Binding surface of a Chloroflexota single-stranded DNA-binding protein and the effect of side-chain changes in a helical minibinder

The binder covered a mixed surface on the target, a single-stranded DNA-binding protein from Chloroflexota. Neighbouring strands offered a greasy, partly aromatic face, edged by charged and polar side chains; beside it lay a loop and a helix bearing an exposed tryptophan. Proteins of this family bind and protect single-stranded DNA. No binding was measured: the structures and the verdict on every change alike came from computation.

Target sequence: MSWNNDCRFIGNITHPPHFQRVGESRLPFLRLYLAVDDGREHTAYVRVVAYGDVALLTYPYLQAGSKIMVQARYRQRRRHDRNEKVHEFVADHIVFIDKIDWERGDAARARLQAAQEVSLAGGL

Starting binder, 79 residues: DRFIRDFLEYLRFFLDNPEKIDRLEFLQAVMDFLQEFERRYGGEYSDYLERAFNFTPLAHPALNGDREQFDRIYRAYFQ

Here is the predicted structure of the unmutated complex.
Amino acid sequence: MSWNNDCRFIGNITHPPHFQRVGESRLPFLRLYLAVDDGREHTAYVRVVAYGDVALLTYPYLQAGSKIMVQARYRQRRRHDRNEKVHEFVADHIVFIDKIDWERGDAARARLQAAQEVSLAGGL
Amino acid sequence: DRFIRDFLEYLRFFLDNPEKIDRLEFLQAVMDFLQEFERRYGGEYSDYLERAFNFTPLAHPALNGDREQFDRIYRAYFQ
């Protein structure tokens, strides 16, 4: 389905990426905060989320400070408690711009896979 | 098949000739490829995303002019 809601950002991740599995399906979920230069000596901070394989495949290789390009769709949600609106971008694609620390990333990927296998075999 | 081959040749061309392509134009081309890959193969959702991710890491060494790392990653993903 083609939508007229297509954004691209280049920026640096400001906080350690957050990963978890959500819902009964245990869907991979990734949340990032991305600092984007707005071209006027100001920085915009955008909330980027990803689901499924986008989250699972990228999370092990992301760190605070990583420079990435994101293709995403904008969305606005209300929290259940109605305290505030959440403005976020749902990433469909992530491109790594900075040099990737493959040793660290491969190790993190292996730990994530091992944790999934323990959960499926009976949980912790 | 030819679509993916053309992209790999583009990655190698940029790696070999970084002065001939602007870096932002290269990044946009990589993103355009990923979106087009999704359009072509999106019916097998999880399968397409893993394959598209494999091309994203290959673009990184091309972006940074690291031929040895590019060849190493390429072999690791497509042996």
């Amino acid at each position: 389905m083609s939508w007229n809601n297509d954004c691209r950002f280049i920026g640096n991740i400001t906080h350690p990426p957050h990963f978890q599995r959500v819902g009964e399906s245990r869907l991979p979920f990734l949340r990032l905060y991305l600092a984007v230069d707005d071209g006027r000596e100001h920085t915009a901070y955008v909330r980027v989320v990803a689901y499924g394989d986008v989250a699972l495949l990228t999370y092990p290789y992301l760190q605070a400070g990583s420079k990435i390009m994101v293709q995403a769709r904008y969305r606005q949600r209300r929290r259940h408690d109605r305290n505030e609106k959440v403005h976020e971008f749902v990433a469909d694609h992530i491109v790594f711009i900075d040099k990737i620390d493959w040793e660290r990333g491969d190790a993190a990927r292996a730990r994530l896979q091992a944790a999934q296998e323990v959960s499926l075999a009976g949980g912790l | 098949d030819r679509f993916i081959r053309d992209f790999l040749e583009y990655l190698r061309f940029f790696l070999d000739n970084p002065e001939k392509i602007d870096r932002l134009e290269f990044l946009q081309a990589v993103m355009d490829f990923l979106q087009e890959f999704e359009r072509r193969y999106g019916g097998e959702y999880s399968d397409y995303l893993e394959r598209a991710f494999n091309f994203t890491p290959l673009a990184h060494p091309a972006l940074n002019g690291d031929r040895e790392q590019f060849d190493r990653i390429y072999r690791a993903y497509f042996q």

In the starting model, the binder's second helix lay over the strands. Its Leu27, Val30, Met31 and Leu34 supplied greasy contacts, notably with target residues Val95 and His93, while Gln28, Asp32 and Gln35 engaged the target's Arg8. The third helix met the loop from Ile97 to Ile100, and the fourth reached Trp102. Each mutant was built on the baseline, meaning the best design so far, and replaced it only if predicted to be better.

1. The first change was serine 46 to asparagine, in a binder loop. Ser46 had no lasting contact with the target. The change was predicted to be neutral for binding, and the baseline was kept. Asn46 came only loosely near the target's Asp53, so the new side chain probably added too little contact to matter.

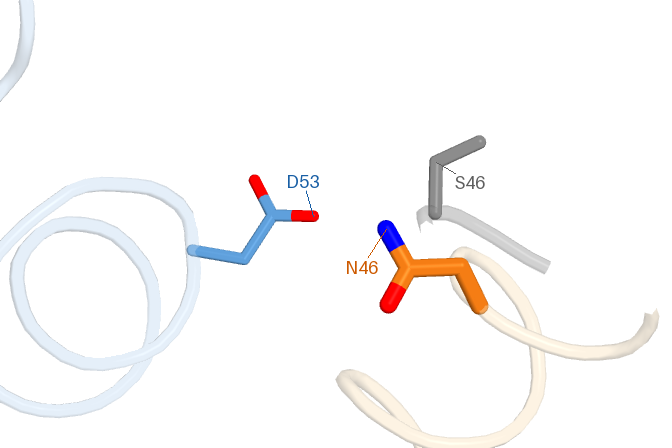
Serine 46 to asparagine near target residue Asp53, with the old side chain in gray, the new one in orange, the target's residues in blue, and the old binder laid onto the new pose. The close-ups each come from a single predicted structure, whose polar contacts are dashed; the discussion ignores those that don't recur across predictions.

2. Glutamate 38 to arginine altered the second helix, where Glu38 packed against the target's His93 and hydrogen-bonded to it. With arginine there, the binder was predicted to bind the target far less readily, and the baseline stayed. The model could not place the mutant reliably, so its contacts explain little; the longer side chain and reversed charge probably suited the place beside His93 poorly.

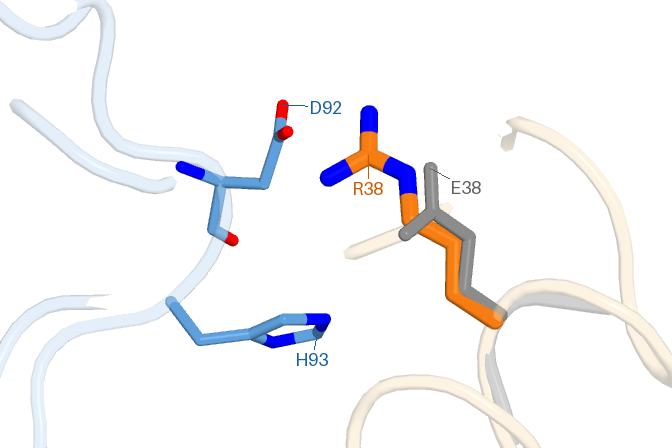
Glutamate 38 to arginine, with target residues Asp92 and His93.

3. Histidine 60 to serine fell in the third helix. His60 packed along the target's Phe96, Ile97, Asp98, Lys99 and Ile100, and its side chain hydrogen-bonded to the backbone of Asp98. Owing to this change, the complex was predicted to strengthen, and the mutant became the new baseline. Ser60 kept the bond to the Asp98 backbone and still touched Phe96 and Ile100, while the binder's Asp66 gained a salt bridge with the target's Lys99. The smaller side chain may have allowed a better fit.

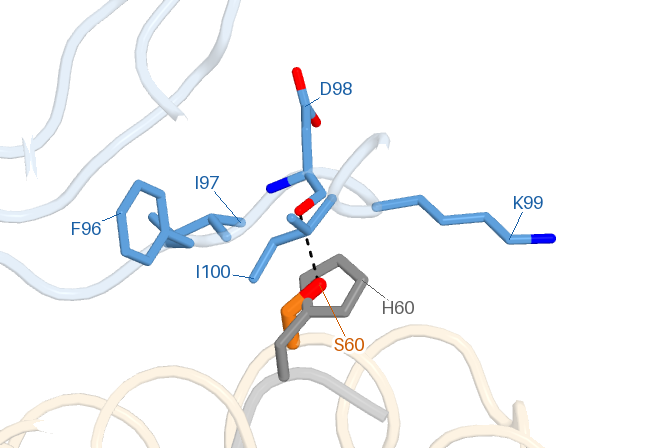
Histidine 60 to serine, with target residues Phe96, Ile97, Asp98, Lys99 and Ile100.

4. Glutamine 35 to valine changed a second-helix residue that hydrogen-bonded to the target's Asp6 and Arg8 and packed on Gln71. Against the baseline, the mutant was predicted to lose on affinity, and it was set aside. Val35 retained only the packing on Gln71. Valine cannot hydrogen-bond through its side chain, which probably left the two charged target residues without a partner.

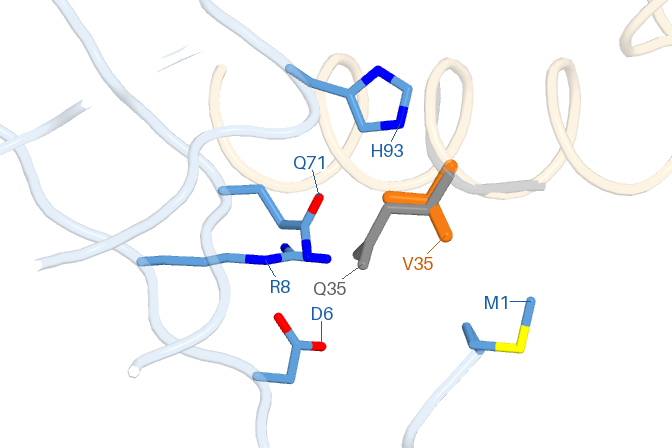
Glutamine 35 to valine, with target residues Met1, Asp6, Arg8, Gln71 and His93.

5. Two third-helix changes came together: phenylalanine 53 to valine and leucine 63 to isoleucine. Phe53 packed on the target's Leu57, Thr58 and Phe96, and Leu63 on Ile97. The paired change was predicted to hurt binding, so the baseline stood. Val53 kept only Leu57, whereas Ile63 still met Ile97. Elsewhere, Ser60 exchanged its bond to the Asp98 backbone for one to the Phe96 backbone, and the binder's Asn64 bonded to the Asp98 backbone. Lost aromatic bulk at 53 is a plausible cause, though the pair was not separated.

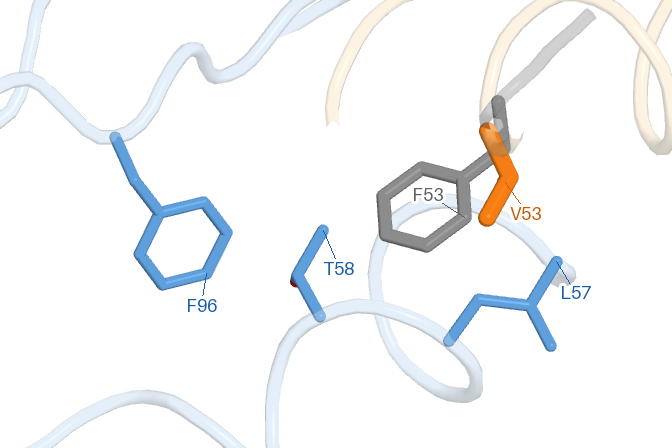
Phenylalanine 53 to valine, with target residues Leu57, Thr58 and Phe96.

6. The next mutant combined glycine 42 to leucine, in a loop, with glutamine 69 to glutamate, in the fourth helix. Gly42 had no lasting target contact; Gln69 packed on the target's Trp102. Carrying both changes, the binder was predicted to bind the target more readily, and it became the baseline. Leu42 still touched nothing steadily, Glu69 hydrogen-bonded to Trp102, and the binder's Arg72 now packed there too. Firmer engagement of Trp102 may have helped, but the share of each change is unknown.

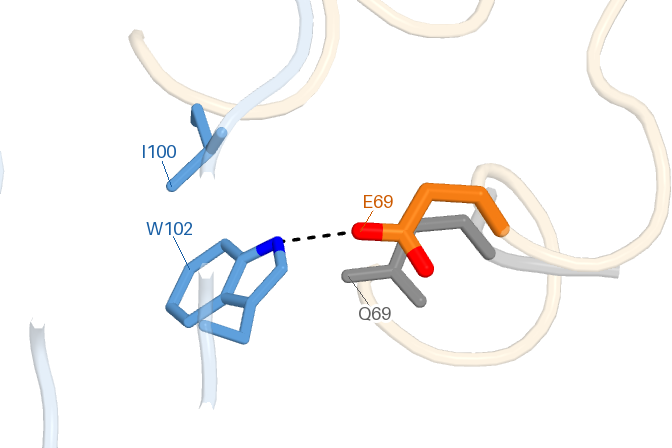
Glutamine 69 to glutamate, with target residues Ile100 and Trp102.

7. Aspartate 32 to glutamate was paired with threonine 56 to lysine. Asp32 formed a salt bridge with the target's Arg8, and Thr56 lay loosely against Ile94, Val95 and Phe96. Owing to the two changes, the complex was predicted to weaken greatly, and the baseline was retained. Glu32 made only slight contact with Arg8, and Lys56 packed on His93. The binder's Gln28 also lost its hydrogen bond to Arg8, and Met31 its packing on Val95. The looser hold on Arg8 probably contributed, but neither change can be blamed alone.

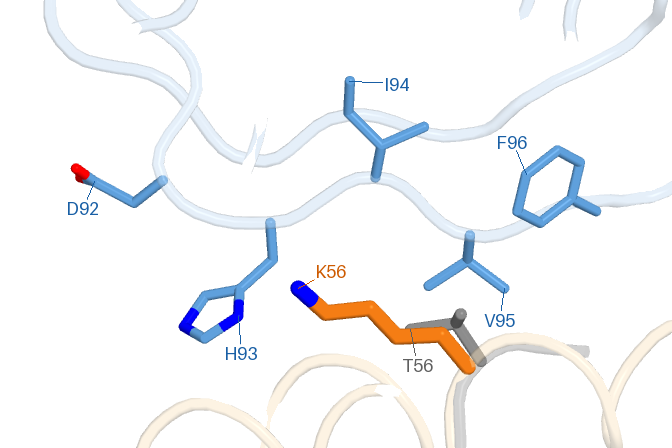
Threonine 56 to lysine, with target residues Asp92, His93, Ile94, Val95 and Phe96.

8. Glutamate 38 to valine was joined with phenylalanine 53 to tyrosine. Glu38 packed on and hydrogen-bonded to the target's His93; Phe53 packed on Leu57, Thr58, Tyr61 and Phe96. Against the baseline, the double mutant was predicted to lose heavily on affinity, and it was not carried forward. Neither new side chain could be placed with confidence. Valine's inability to hydrogen-bond to His93 may have mattered, but the model cannot apportion the loss.

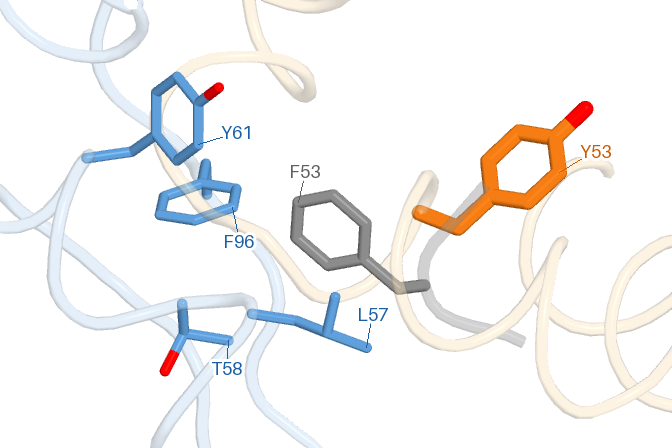
Phenylalanine 53 to tyrosine, with target residues Leu57, Thr58, Tyr61 and Phe96, the variant being laid onto the earlier design's pose.

9. Glutamate 50 to arginine changed a third-helix residue that packed on the target's Leu57. The change was predicted to hurt binding, and the baseline was unchanged. Arg50 still packed on Leu57 and added packing and a salt bridge with Asp53. These contacts look favourable, so they do not explain the result.

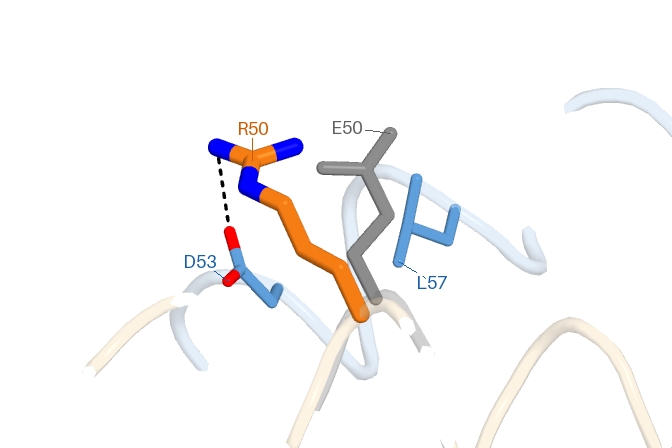
Glutamate 50 to arginine, with target residues Asp53 and Leu57.

10. Glutamine 35 to valine was tried again, now on the baseline carrying the changes at 42, 60 and 69. Gln35 still hydrogen-bonded to the target's Asp6 and Arg8 and packed on Gln71. With valine, the binder was again predicted to bind the target less readily, and the baseline stayed. Only the Gln71 packing survived, consistent with a need for a polar side chain here.

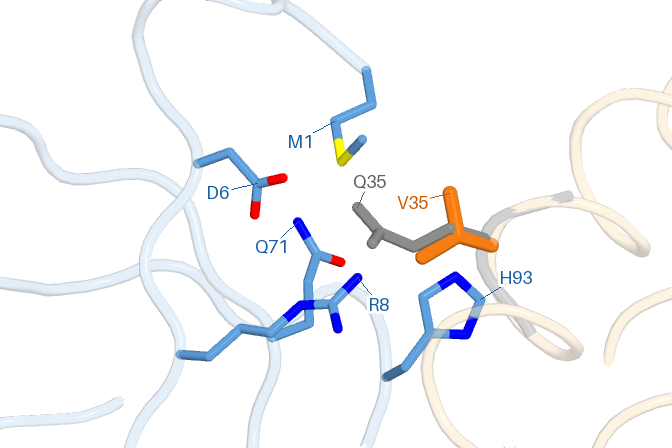
Glutamine 35 to valine on the later baseline, with target residues Met1, Asp6, Arg8, Gln71 and His93.

11. Leucine 49 to phenylalanine and proline 57 to arginine arrived together in the third helix. Leu49 packed on the target's Asp53, and Pro57 on Trp102. Owing to this pair, the complex was predicted to strengthen, and the mutant became the baseline. Phe49 reached Val54 as well as Asp53. Arg57 kept Trp102, hydrogen-bonded to Tyr61 and formed a salt bridge with Asp106, despite lying near the like-charged Arg109. The binder's Glu50 now paired with Arg109, while Ser60 lost its bond to the Asp98 backbone. Added aromatic surface and charge pairing probably helped, in unknown proportion.

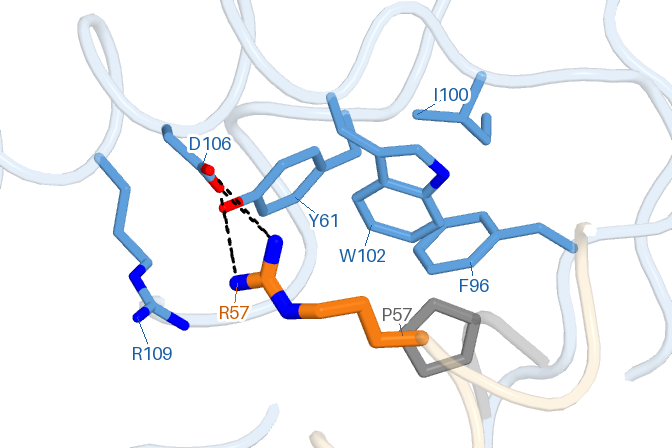
Proline 57 to arginine, with target residues Tyr61, Phe96, Ile100, Trp102, Asp106 and Arg109.

12. Glutamate 38 to glutamine removed a charge lying near the target's Asp92, at a position that also packed on and hydrogen-bonded to His93. Against the baseline, the mutant was predicted to tie on affinity, and the baseline was kept. Gln38 preserved both contacts with His93. Similar size and retained polarity probably account for the tolerance.

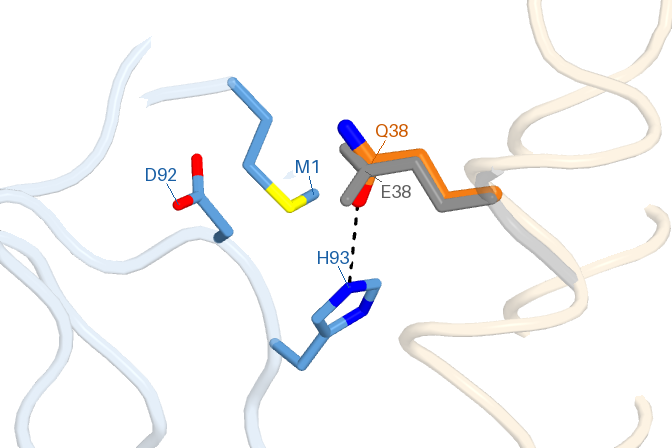
Glutamate 38 to glutamine, with target residues Met1, Asp92 and His93.

13. Leucine 27 to glutamate was combined with aspartate 32 to glutamine. Leu27 packed on the target's Ile97, and Asp32 held Arg8 in a salt bridge. The double change was predicted to hurt binding badly, and the baseline remained. Neither replacement had a reliable placement. A charge set against greasy Ile97 and the loss of one opposite Arg8 are both plausible causes, not separable here.

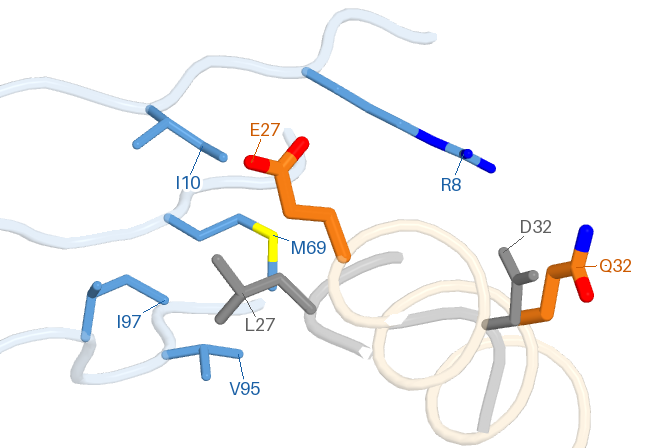
Leucine 27 to glutamate and aspartate 32 to glutamine, with target residues Arg8, Ile10, Met69, Val95 and Ile97.

14. Phenylalanine 49 to asparagine accompanied phenylalanine 53 to tyrosine. Phe49 packed on the target's Asp53 and Val54; Phe53 packed on Leu57, Thr58, Tyr61, Phe96 and Trp102. With both changes, the binder was predicted to bind the target less readily, and the baseline stood. Asn49 kept only Asp53. Tyr53 kept Leu57 and Thr58 and hydrogen-bonded to the Leu57 backbone, but lost the three aromatic neighbours. The binder's Glu50 also lost its salt bridge with Arg109. Reduced greasy contact is the likely reason, with the blame shared or unassigned.

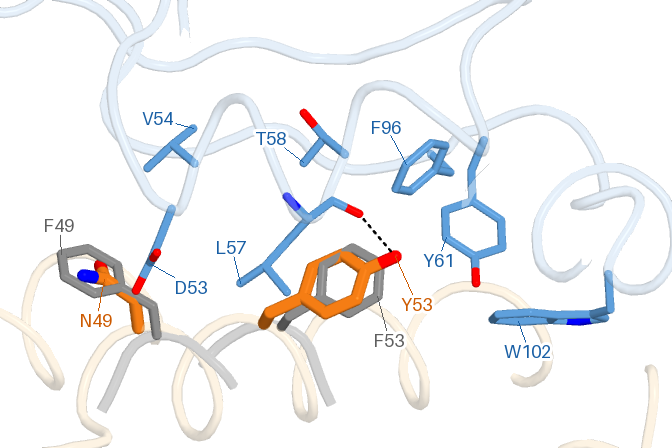
Phenylalanine 53 to tyrosine and phenylalanine 49 to asparagine, with target residues Asp53, Val54, Leu57, Thr58, Tyr61, Phe96 and Trp102.

15. Glutamine 35 to glutamate replaced the side chain that hydrogen-bonded to the target's Asp6 and Arg8 and packed on Gln71. Owing to this change, the complex was predicted neither to strengthen nor to weaken, and the baseline was kept. Glu35 formed a salt bridge with Arg8 and still packed on Gln71, but sat near the like-charged Asp6. Attraction and repulsion may roughly have cancelled.

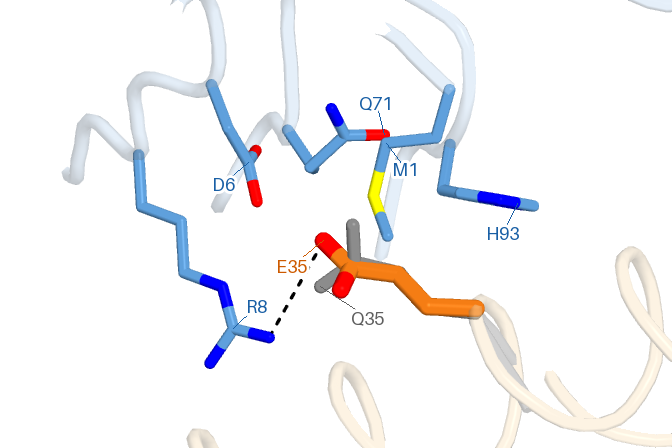
Glutamine 35 to glutamate, with target residues Met1, Asp6, Arg8, Gln71 and His93.

16. Glutamate 38 to glutamine returned, this time with glutamate 69 to glycine. Glu38 contacted the target's His93 and lay near Asp92; Glu69 packed on Trp102. Against the baseline, the double mutant was predicted to tie on affinity, so nothing was carried forward. Gln38 again kept its His93 contacts, whereas Gly69 made no steady contact. The binder's Asp66 lost its salt bridge with Lys99, and Thr56 now packed on Phe96. Other contacts with Trp102 probably made the side chain at 69 dispensable.

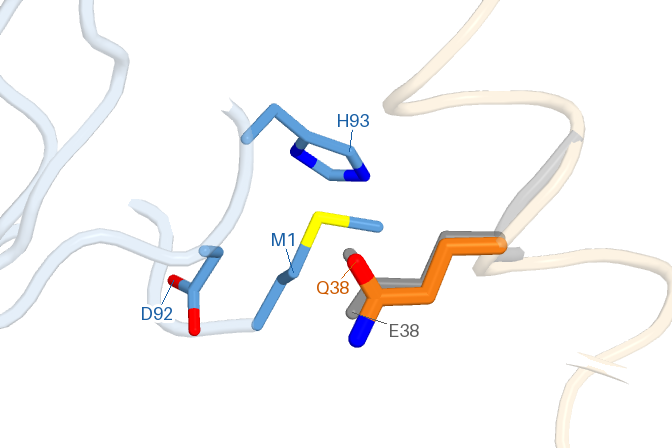
Glutamate 38 to glutamine in the double mutant, with target residues Met1, Asp92 and His93.

17. Glutamine 35 to leucine was paired with threonine 56 to tyrosine. Gln35 hydrogen-bonded to the target's Asp6 and Arg8 and packed on Gln71; Thr56 only grazed Ile94 and Phe96. The combined change was predicted to hurt binding severely, and the baseline stayed. Leu35 packed on Met1, Gln71 and His93, and Tyr56 on Thr58, His93, Ile94 and Phe96. Greater packing thus brought no predicted gain. Lost polar contacts at 35 probably contributed, while the effect of the bulk at 56 remains unresolved.

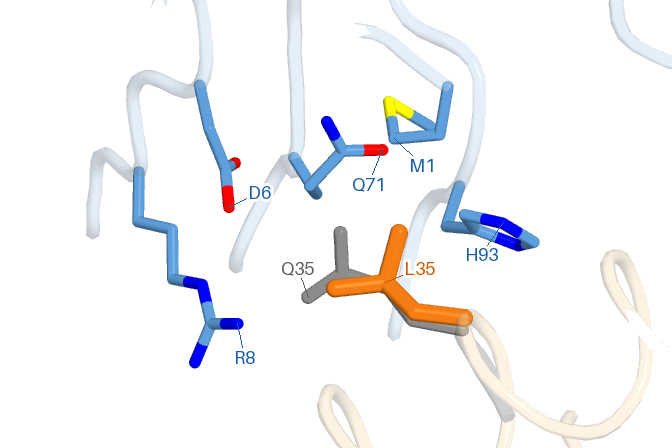
Glutamine 35 to leucine, with target residues Met1, Asp6, Arg8, Gln71 and His93.

18. Leucine 24 to tyrosine lay in the second helix, where Leu24 made slight contact with the target's Ile10. With tyrosine, the binder was predicted to bind the target as before, and the baseline was unchanged. Tyr24 packed more fully on Ile10, but this single contact was probably too minor to shift the balance.

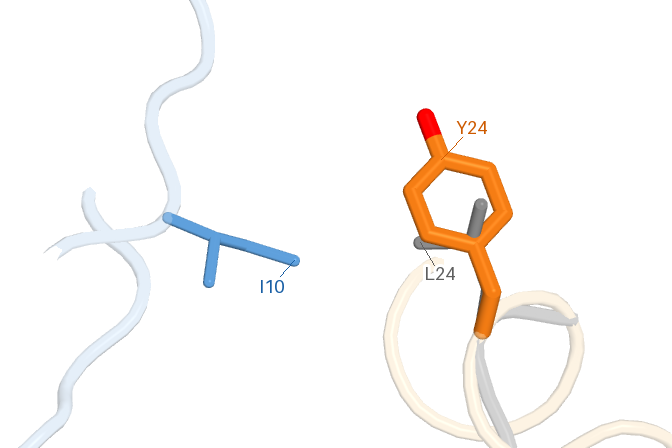
Leucine 24 to tyrosine, with target residue Ile10.

19. Glutamate 50 to methionine was combined with aspartate 66 to glutamine. Glu50 and Asp66 formed salt bridges with the target's Arg109 and Lys99, respectively. Owing to the pair, the complex was predicted to stay about as strong as before, and the baseline was retained. Met50 packed on Leu57, and Gln66 on Lys99. The new packing may have made up for the lost charge pairing.

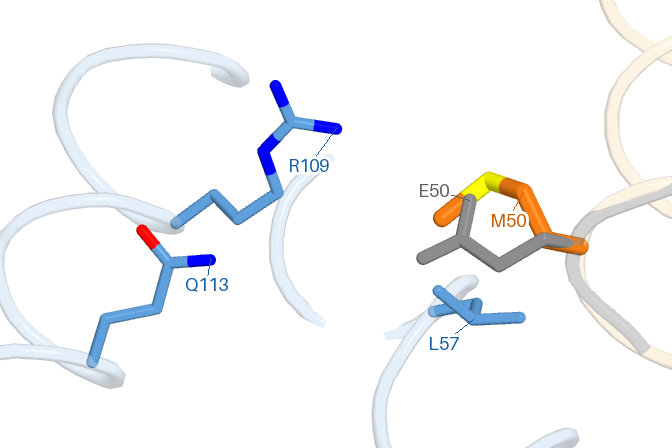
Glutamate 50 to methionine, with target residues Leu57, Arg109 and Gln113.

The best design overall was therefore the mutant from paragraph 11. It carried leucine 42, phenylalanine 49, arginine 57, serine 60 and glutamate 69, and was predicted to bind far better than the starting binder.

Final binder sequence: DRFIRDFLEYLRFFLDNPEKIDRLEFLQAVMDFLQEFERRYLGEYSDYFERAFNFTRLASPALNGDREEFDRIYRAYFQ

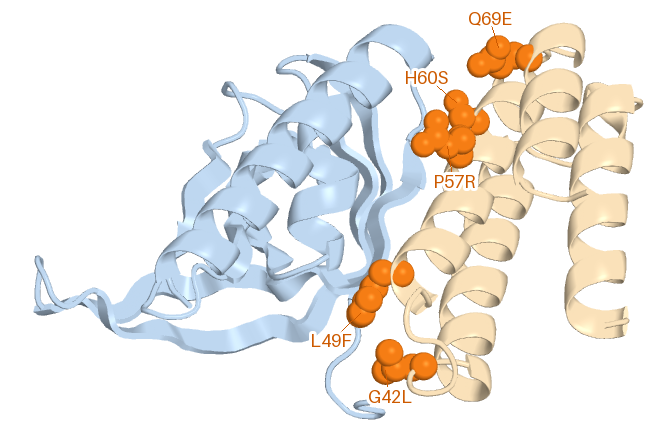
The whole final complex, with the target in pale blue, the binder in pale orange, and the side chains that differ from the start as orange spheres.

What this target wants from a binder, so far as the predictions show, is a greasy core with well-placed polar contacts around it. On the second helix, they favor keeping leucine 27 against Ile97 and aspartate 32 against Arg8, although both were tested only within pairs. Position 35 calls for a polar side chain that can engage Arg8: glutamine and glutamate were level, valine lost twice, and leucine failed within a pair. Position 38 accepts glutamate or glutamine beside His93, but not arginine; valine there is suspect.

On the third helix, phenylalanine 53 appears to suit the greasy patch around Leu57 and Phe96, since valine and tyrosine appeared only in losing pairs. Serine is favored over histidine at 60. Phenylalanine 49 and arginine 57 are favored together, without separate credit. At 50, arginine is best avoided, while methionine was tolerated alongside glutamine 66. Threonine 56 is safest left alone, because lysine and tyrosine both featured in heavily losing pairs. Positions 24 and 46 tolerated the changes tried, and 69 tolerated glycine alongside glutamine 38. Above all, the predictions advise against trading polar contacts with Arg8 for extra greasy packing, or counting a new salt bridge as a gain in itself.